# Side-chain mutations in a minibinder against a DUF6950 domain-containing protein

The target was a DUF6950 domain-containing protein, modelled with this sequence: MTDIETKPERLPDWETQLHEFMLANRDREFAWGEWDCILFATAAAAAITGVDKAEAFRGQYSDETGARETLRKLGKGTLLKTINHYFEPKPVGYAVRGDMIWHAGCAGICMGATAAFVTDPEMMDALEAPRNGSFVMLPRSMWQKAWAV

The starting binder had 82 residues: SIEEEAKEILLVLFDAMLSLGLVSISEENEKILIAALKAKGKSEEDIELARQVFAYLRKKGKTKAPSEEEFVEAAKEVEKEQ

Co-folded model of the target and the binder:
């Protein structure tokens, strides 16, 4: 359920929910409209809060072009504007475990000293970033923006 | 079962690896991961199992953070040798 005016509180057991969510999806394959950077980040947020802000977007596209069109039709035009609408921005230096993180057009989730991202495999092959399974792990020095989850 | 115990141990280890940005199971990273298990109140028996699994995986040339399947399989193999 998505509610434009709601900034839901974290569930009492959010740490366990996030842990189990990350483990269950460690080796999950990238797929536009099913499992991509924003669908991962919002699913992690849903594990933490019980609310899936991306529910209406899931299954609506199957490639990058479709993703952009879906953002125009169902979102706020761009991914960044859409995230700013659904999540409360915060200073990146104040990001804590479970908060949403932005790097180079992608959303991910802060795990602590690093944030996890689900990225297009072709972009993964071009990156020399550290990985744990399918997750690309980027240090705080690379984070550009953050939102409270 | 050893499978259930290994999965519970792995949950703590995987979370620590993601939290701290650890992508390998080197001897250096193992020290950090063992501390995480202790902080979560894992038994000495669980901690020793984790040590044995890490040593087993390194002996097999597996230095990357293991998948659930890899960790559980290693735990079963280590159990057989006890």
């Amino acid at each position: 359920m998505t509610d434009i005016e709601t900034k839901p509180e974290r569930l009492p057991d959010w740490e366990t929910q996030l842990h189990e969510f990350m483990l269950a999806n460690r080796d999950r394959e990238f797929a536009w409209g099913e499992w991509d950077c924003i669908l991962f980040a919002t699913a992690a947020a849903a594990a933490i809060t019980g609310v899936d802000k991306a529910e209406a977007f899931r299954g609506q596209y199957s490639d990058e072009t479709g993703a952009r069109e879906t953002l125009r039709k169902l979102g706020k035009g761009t991914l960044l504007k859409t995230i700013n609408h659904y999540f409360e921005p915060k200073p990146v230096g104040y990001a804590v475990r479970g908060d949403m993180i932005w790097h180079a057009g992608c959303a991910g989730i802060c795990m602590g000293a690093t944030a996890a991202f689900v990225t297009d495999p072709e972009m993964m092959d071009a990156l020399e970033a550290p990985r744990n399974g399918s997750f690309v792990m980027l240090p705080r020095s690379m984070w550009q923006k953050a939102w409270a989850v | 079962s050893i499978e259930e115990e290994a999965k519970e141990i792995l949950l703590v280890l995987f979370d620590a690896m993601l939290s701290l940005g650890l992508v390998s199971i080197s001897e250096e990273n193992e020290k950090i991961l063992i501390a995480a298990l202790k902080a979560k109140g894992k038994s000495e028996e669980d901690i020793e199992l984790a040590r044995q699994v890490f040593a087993y995986l390194r002996k097999k040339g597996k230095t990357k953070a293991p998948s659930e399947e890899e960790f559980v399989e290693a735990a079963k193999e280590v159990e057989k040798e006890q």

All structures and binding effects described here were predicted, not measured.

1. Tyrosine in place of Phe14, in the binder's first helix, ranked far lower than the starting sequence, which remained the working design. Phenylalanine had nestled against target residues Met22, Leu23, Arg26, Asn132 and Phe135, whereas the variant could not be placed reliably. The added hydroxyl may have been poorly accommodated in this partly hydrophobic site.

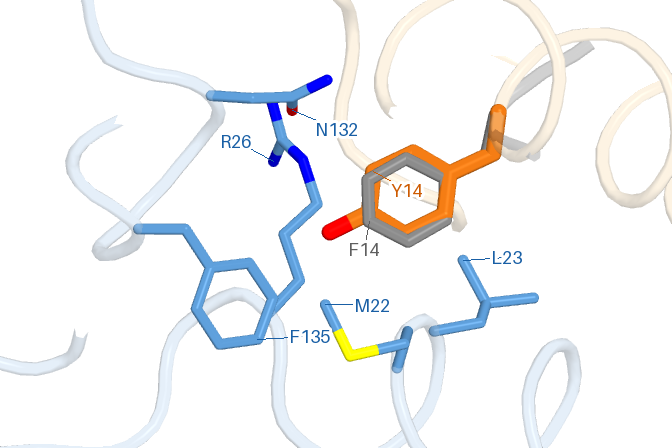
Tyrosine (orange) in place of binder Phe14 (gray), with target Met22, Leu23, Arg26, Asn132 and Phe135 in blue. Throughout, dashed lines are the polar contacts of just the one model drawn; a bond that most other predictions lack is treated as absent in the text.

2. Methionine in place of Leu10, in the same helix, was predicted to diminish binding sharply and was discarded. Leucine had rested against target Leu23. The variant's binding mode was uncertain, but flexible methionine plausibly made a less well-defined packing surface.

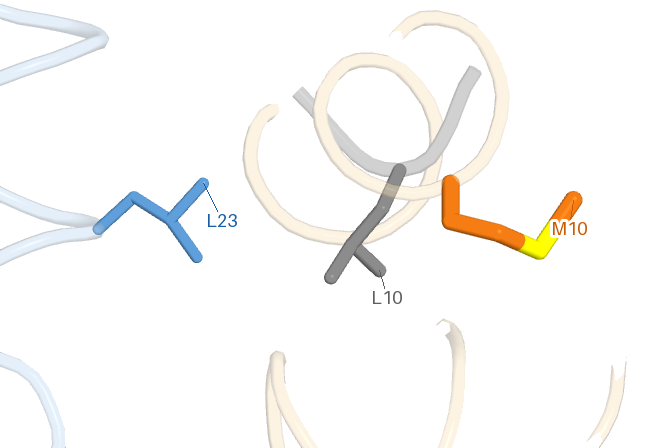
Methionine in place of binder Leu10, overlaid on the earlier design's pose beside target Leu23.

3. With valine in place of Ala65, in a binder loop, the design ranked lower, so alanine stayed. Its backbone had hydrogen-bonded to target Arg26. No dependable complex emerged with valine, whose branching may have disfavored the loop shape needed for that bond.

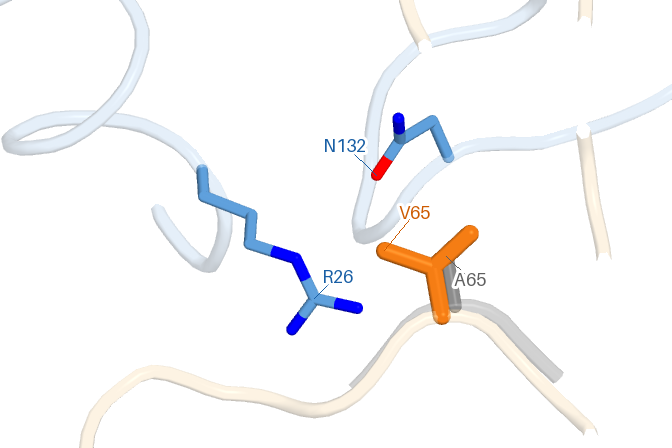
Valine in place of binder Ala65, with target Arg26 and Asn132.

4. Phenylalanine in place of Ser67, in the same loop, was predicted to be very harmful and was dropped. Serine had only grazed target Arg26 and Asp27. A bulky ring perhaps suited this charged edge poorly, although the modelled complex was too uncertain to tell.

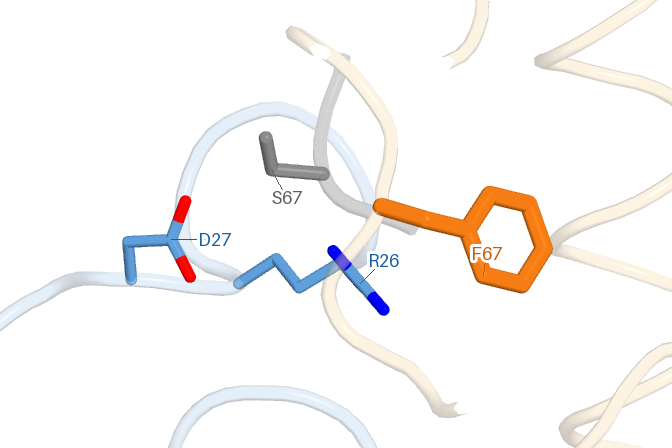
Phenylalanine in place of binder Ser67, with target Arg26 and Asp27.

5. Isoleucine in place of Leu11 and phenylalanine in place of Asp15, both in the binder's first helix, were together inferior by the score and were not kept. Leucine had packed against target His19 and Glu20. Aspartate had touched and hydrogen-bonded to that histidine and formed a salt bridge with target Arg97. A phenylalanine side chain could supply neither polar interaction, but with two mutations and no trustworthy structure, the cause remained unresolved.

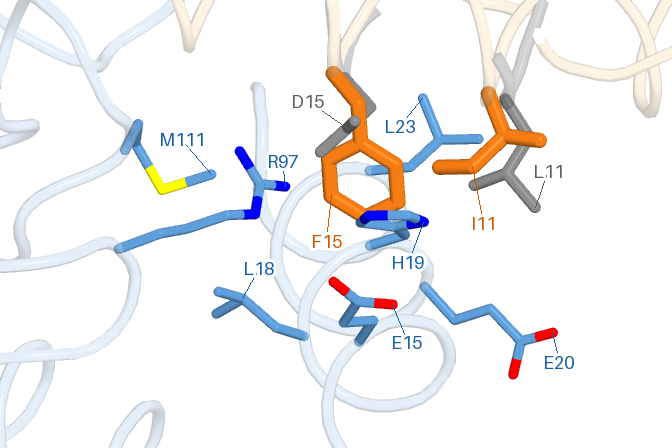
Isoleucine and phenylalanine in place of binder Leu11 and Asp15, overlaid on the earlier pose, with target residues including His19, Glu20 and Arg97.

6. Valine in place of binder Leu11 ranked far lower and was rejected. The variant had no convincing placement on the target. Shorter than leucine and branched at the β-carbon, valine may have reached target His19 and Glu20 less well while also weakening the helix.

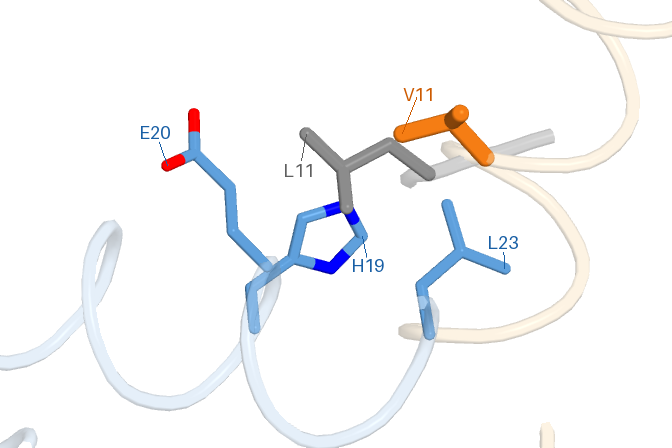
Valine in place of binder Leu11, with target His19, Glu20 and Leu23.

7. Alanine in place of binder Phe14 was predicted to be strongly deleterious, and phenylalanine was retained. The resulting complex was uncertain, but a methyl group presumably could not replace the ring's broad contact with target Met22, Leu23 and their neighbors.

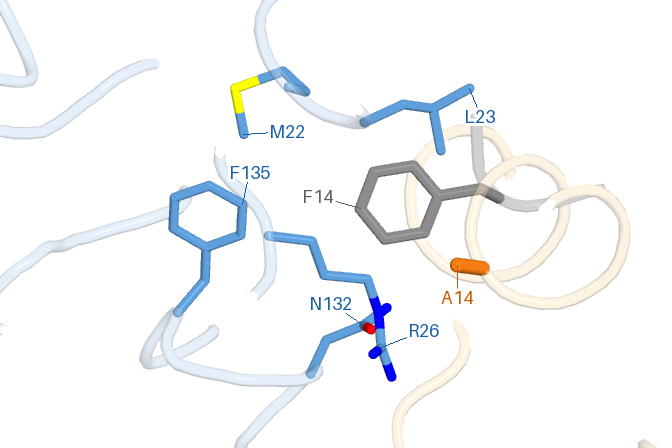
Alanine in place of binder Phe14, with target Met22, Leu23, Arg26, Asn132 and Phe135.

8. Glutamates in place of both Pro66 and Ser67 made the binder far inferior by the score, and neither was kept. Both original loop residues had brushed target Arg26, and serine also Asp27. No reliable arrangement was found for the variant. Lost proline rigidity or repulsion from that aspartate could have contributed, but this round did not separate them.

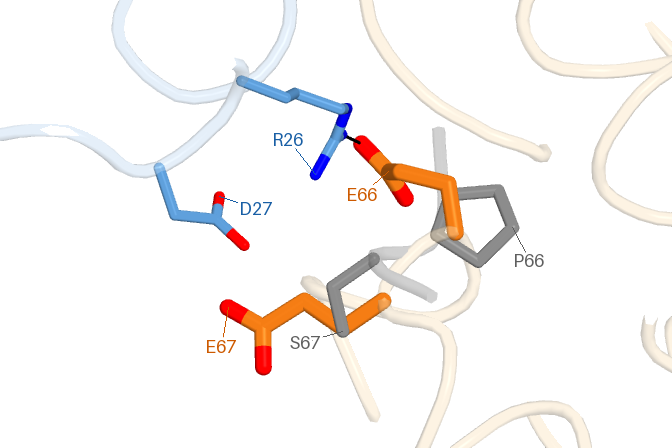
Glutamates in place of binder Pro66 and Ser67, with target Arg26 and Asp27.

9. Isoleucine in place of Leu22, in the loop after the binder's first helix, was predicted to be helpful and entered the working design. Both isomers made only marginal contact with target Asn132, so the contacts did not explain the gain.

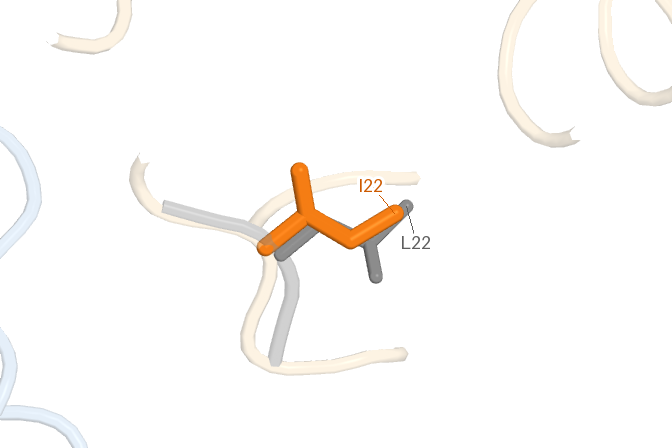
Isoleucine in place of binder Leu22, with no target residue near enough to draw.

10. Isoleucine in place of Ser19, in the binder's first helix, ranked lower than the new working design and was set aside. Serine had hydrogen-bonded to the backbone of target Met111 and made backbone-to-backbone bonds with Ala113 and Thr114. Isoleucine kept only the Ala113 bond and leaned against target Arg97. Elsewhere, binder Leu11 lost contact with target Glu20, while binder Leu11 and Pro66 gained backbone hydrogen bonds to target His19 and Arg26, respectively. The new contacts apparently did not offset those lost.

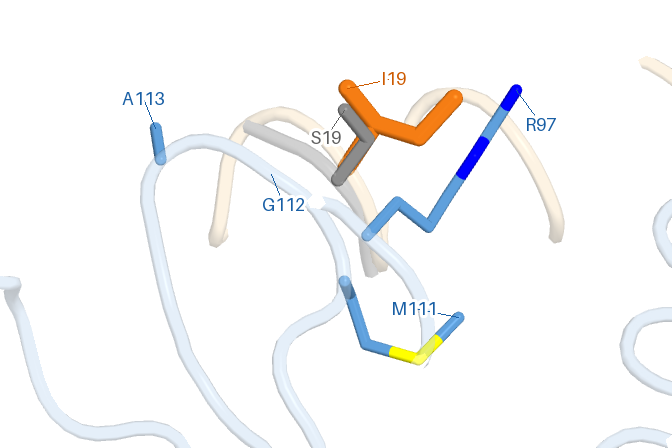
Isoleucine in place of binder Ser19, with target Arg97, Met111, Gly112 and Ala113.

11. Lysine in place of binder Leu11 was predicted to boost binding and was carried forward. In the working design, leucine had touched target His19, Glu20 and Leu23, whereas lysine touched only His19. Binder Gly21 gained a backbone hydrogen bond to target Thr114, but binder Phe14 and Asp15 lost their contacts with target Phe135 and His19, respectively. These contacts did not readily account for the gain. A long, charged side chain without β-branching may simply have suited a helical position near target Glu20.

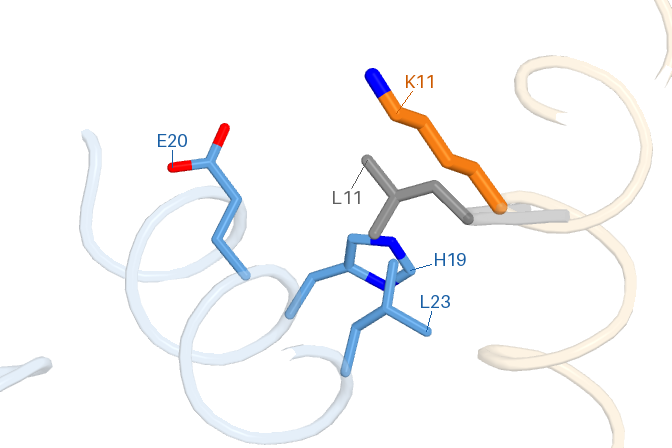
Lysine in place of binder Leu11, with target His19, Glu20 and Leu23.

12. Threonine in place of Ile22, combined with glutamate in place of Ser67, was predicted to be highly deleterious, and both binder mutations were abandoned. Isoleucine had lightly touched target Asn132, and serine target Arg26 and Asp27; the variant's contacts could not be established. The same glutamate had featured in round 8, which cast suspicion on it, but it was never tested alone.

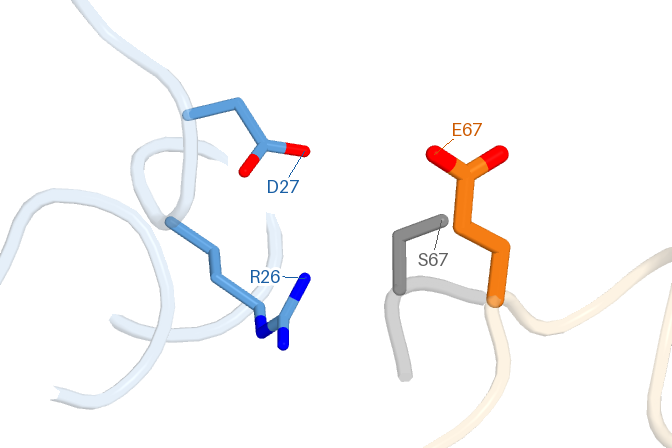
Glutamate in place of binder Ser67, with target Arg26 and Asp27.

13. Tyrosine in place of binder Phe14, now alongside Lys11 and Ile22, again ranked far lower and was rejected. The ring still met target Leu23 and Arg26 but lost Met22 and Asn132. Binder Lys11 shifted from target His19 to Leu23, and binder Ser19 and Gly21 lost their backbone bonds to target Thr114. Binder Asp15 and Ser19 gained contacts with target His19 and Arg97, respectively. One hydroxyl thus seemed to disturb the seating of the whole helix.

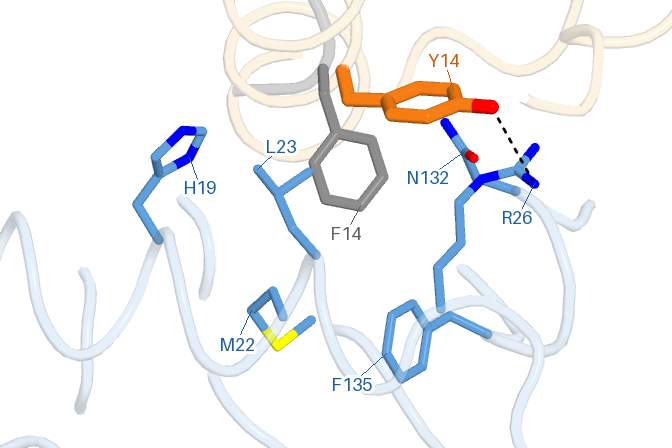
Tyrosine in place of binder Phe14, with target His19, Met22, Leu23, Arg26, Asn132 and Phe135.

14. Glutamate in place of Ala39, in the binder's second helix, was predicted to be roughly neutral, and the working design stood. Neither residue made sustained contact with the target, which probably explained the tolerance, although binder Gly21 lost its backbone bond to target Thr114.

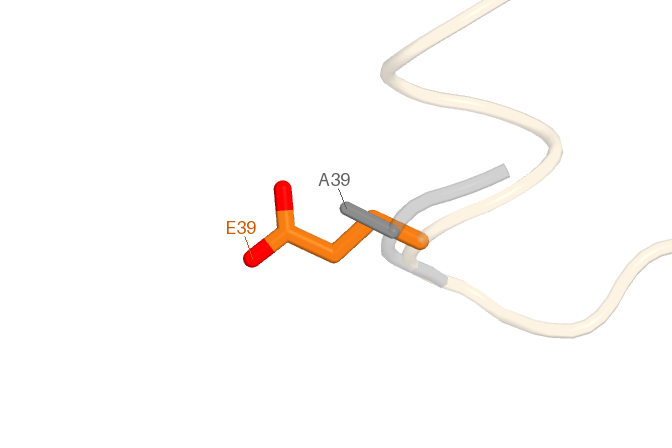
Glutamate in place of binder Ala39, with no target residue near enough to draw.

15. With arginine in place of Lys11 and aspartate in place of Ser19, the binder was superior by the score, and both mutations were adopted. Arginine preserved the packing against target His19 and added a salt bridge to Glu20. Aspartate gave up serine's bond to target Met111, kept the backbone pairing with Ala113 and Thr114, and added a hydrogen bond to each. Binder Ile22 gained a backbone bond to target Asn132, which binder Phe14 no longer touched, and binder Glu68 settled against target Leu23. The richer polar network plausibly helped, but neither mutation could be credited individually.

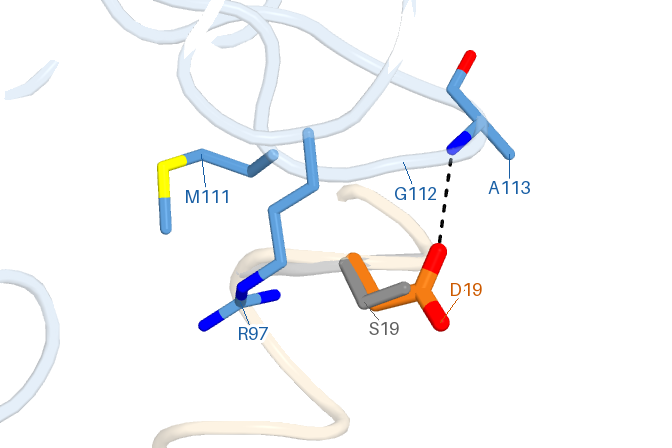
Aspartate in place of binder Ser19, with target Arg97, Met111, Gly112 and Ala113.

16. Tryptophan in place of binder Phe14 was predicted to diminish binding greatly and was not kept. Phenylalanine had lain against target Met22, Leu23 and Arg26. No credible complex was obtained with tryptophan, suggesting that its larger ring did not fit there.

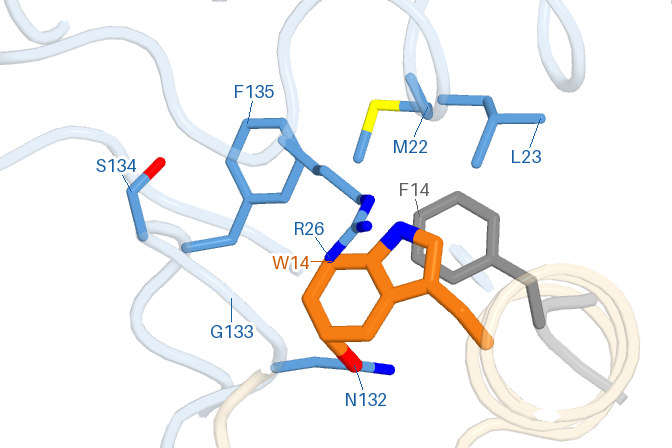
Tryptophan in place of binder Phe14, with target residues including Met22, Leu23, Arg26, Asn132 and Phe135.

The best design overall came from round 15, carried Arg11, Asp19 and Ile22, and ranked far higher than the start. Its sequence was: SIEEEAKEILRVLFDAMLDLGIVSISEENEKILIAALKAKGKSEEDIELARQVFAYLRKKGKTKAPSEEEFVEAAKEVEKEQ

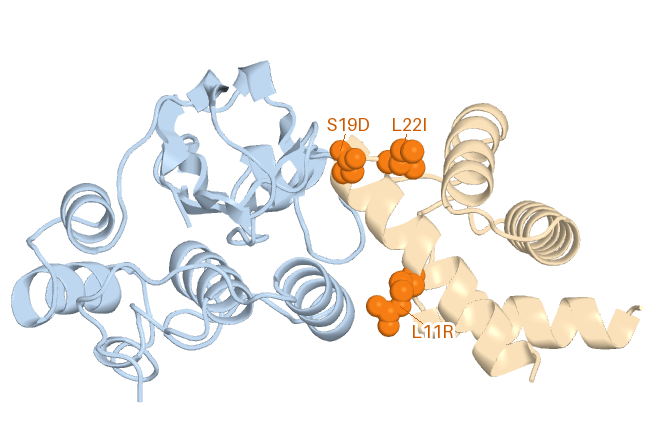
The final complex, with the target pale blue, the binder pale orange and side chains differing from the start as orange spheres.

Taken together, the predictions favored a binder helix with a hydrophobic center and polar flanks. Position 14 called for phenylalanine against target Met22, Leu23 and Arg26, since smaller, larger and hydroxylated replacements all ranked far lower. Binder Leu18, against target Met22, Met111, Asn132 and Met137, and binder Val23, against target Pro130 and Arg131, supplied further packing but were never varied. On the flanks, the preferred design had a long, positive side chain at position 11 near target Glu20, an aspartate at 15 paired with target Arg97, and a small polar residue at 19 bonded to target Ala113 and Thr114.

The predictions also favored leucine at binder position 10, isoleucine at 22, and an unchanged Ala65–Pro66–Ser67 loop beside target Arg26. They argued against methionine at binder position 10, valine at 11 or 65, isoleucine at 19 and phenylalanine at 67, and more tentatively against glutamate in that loop.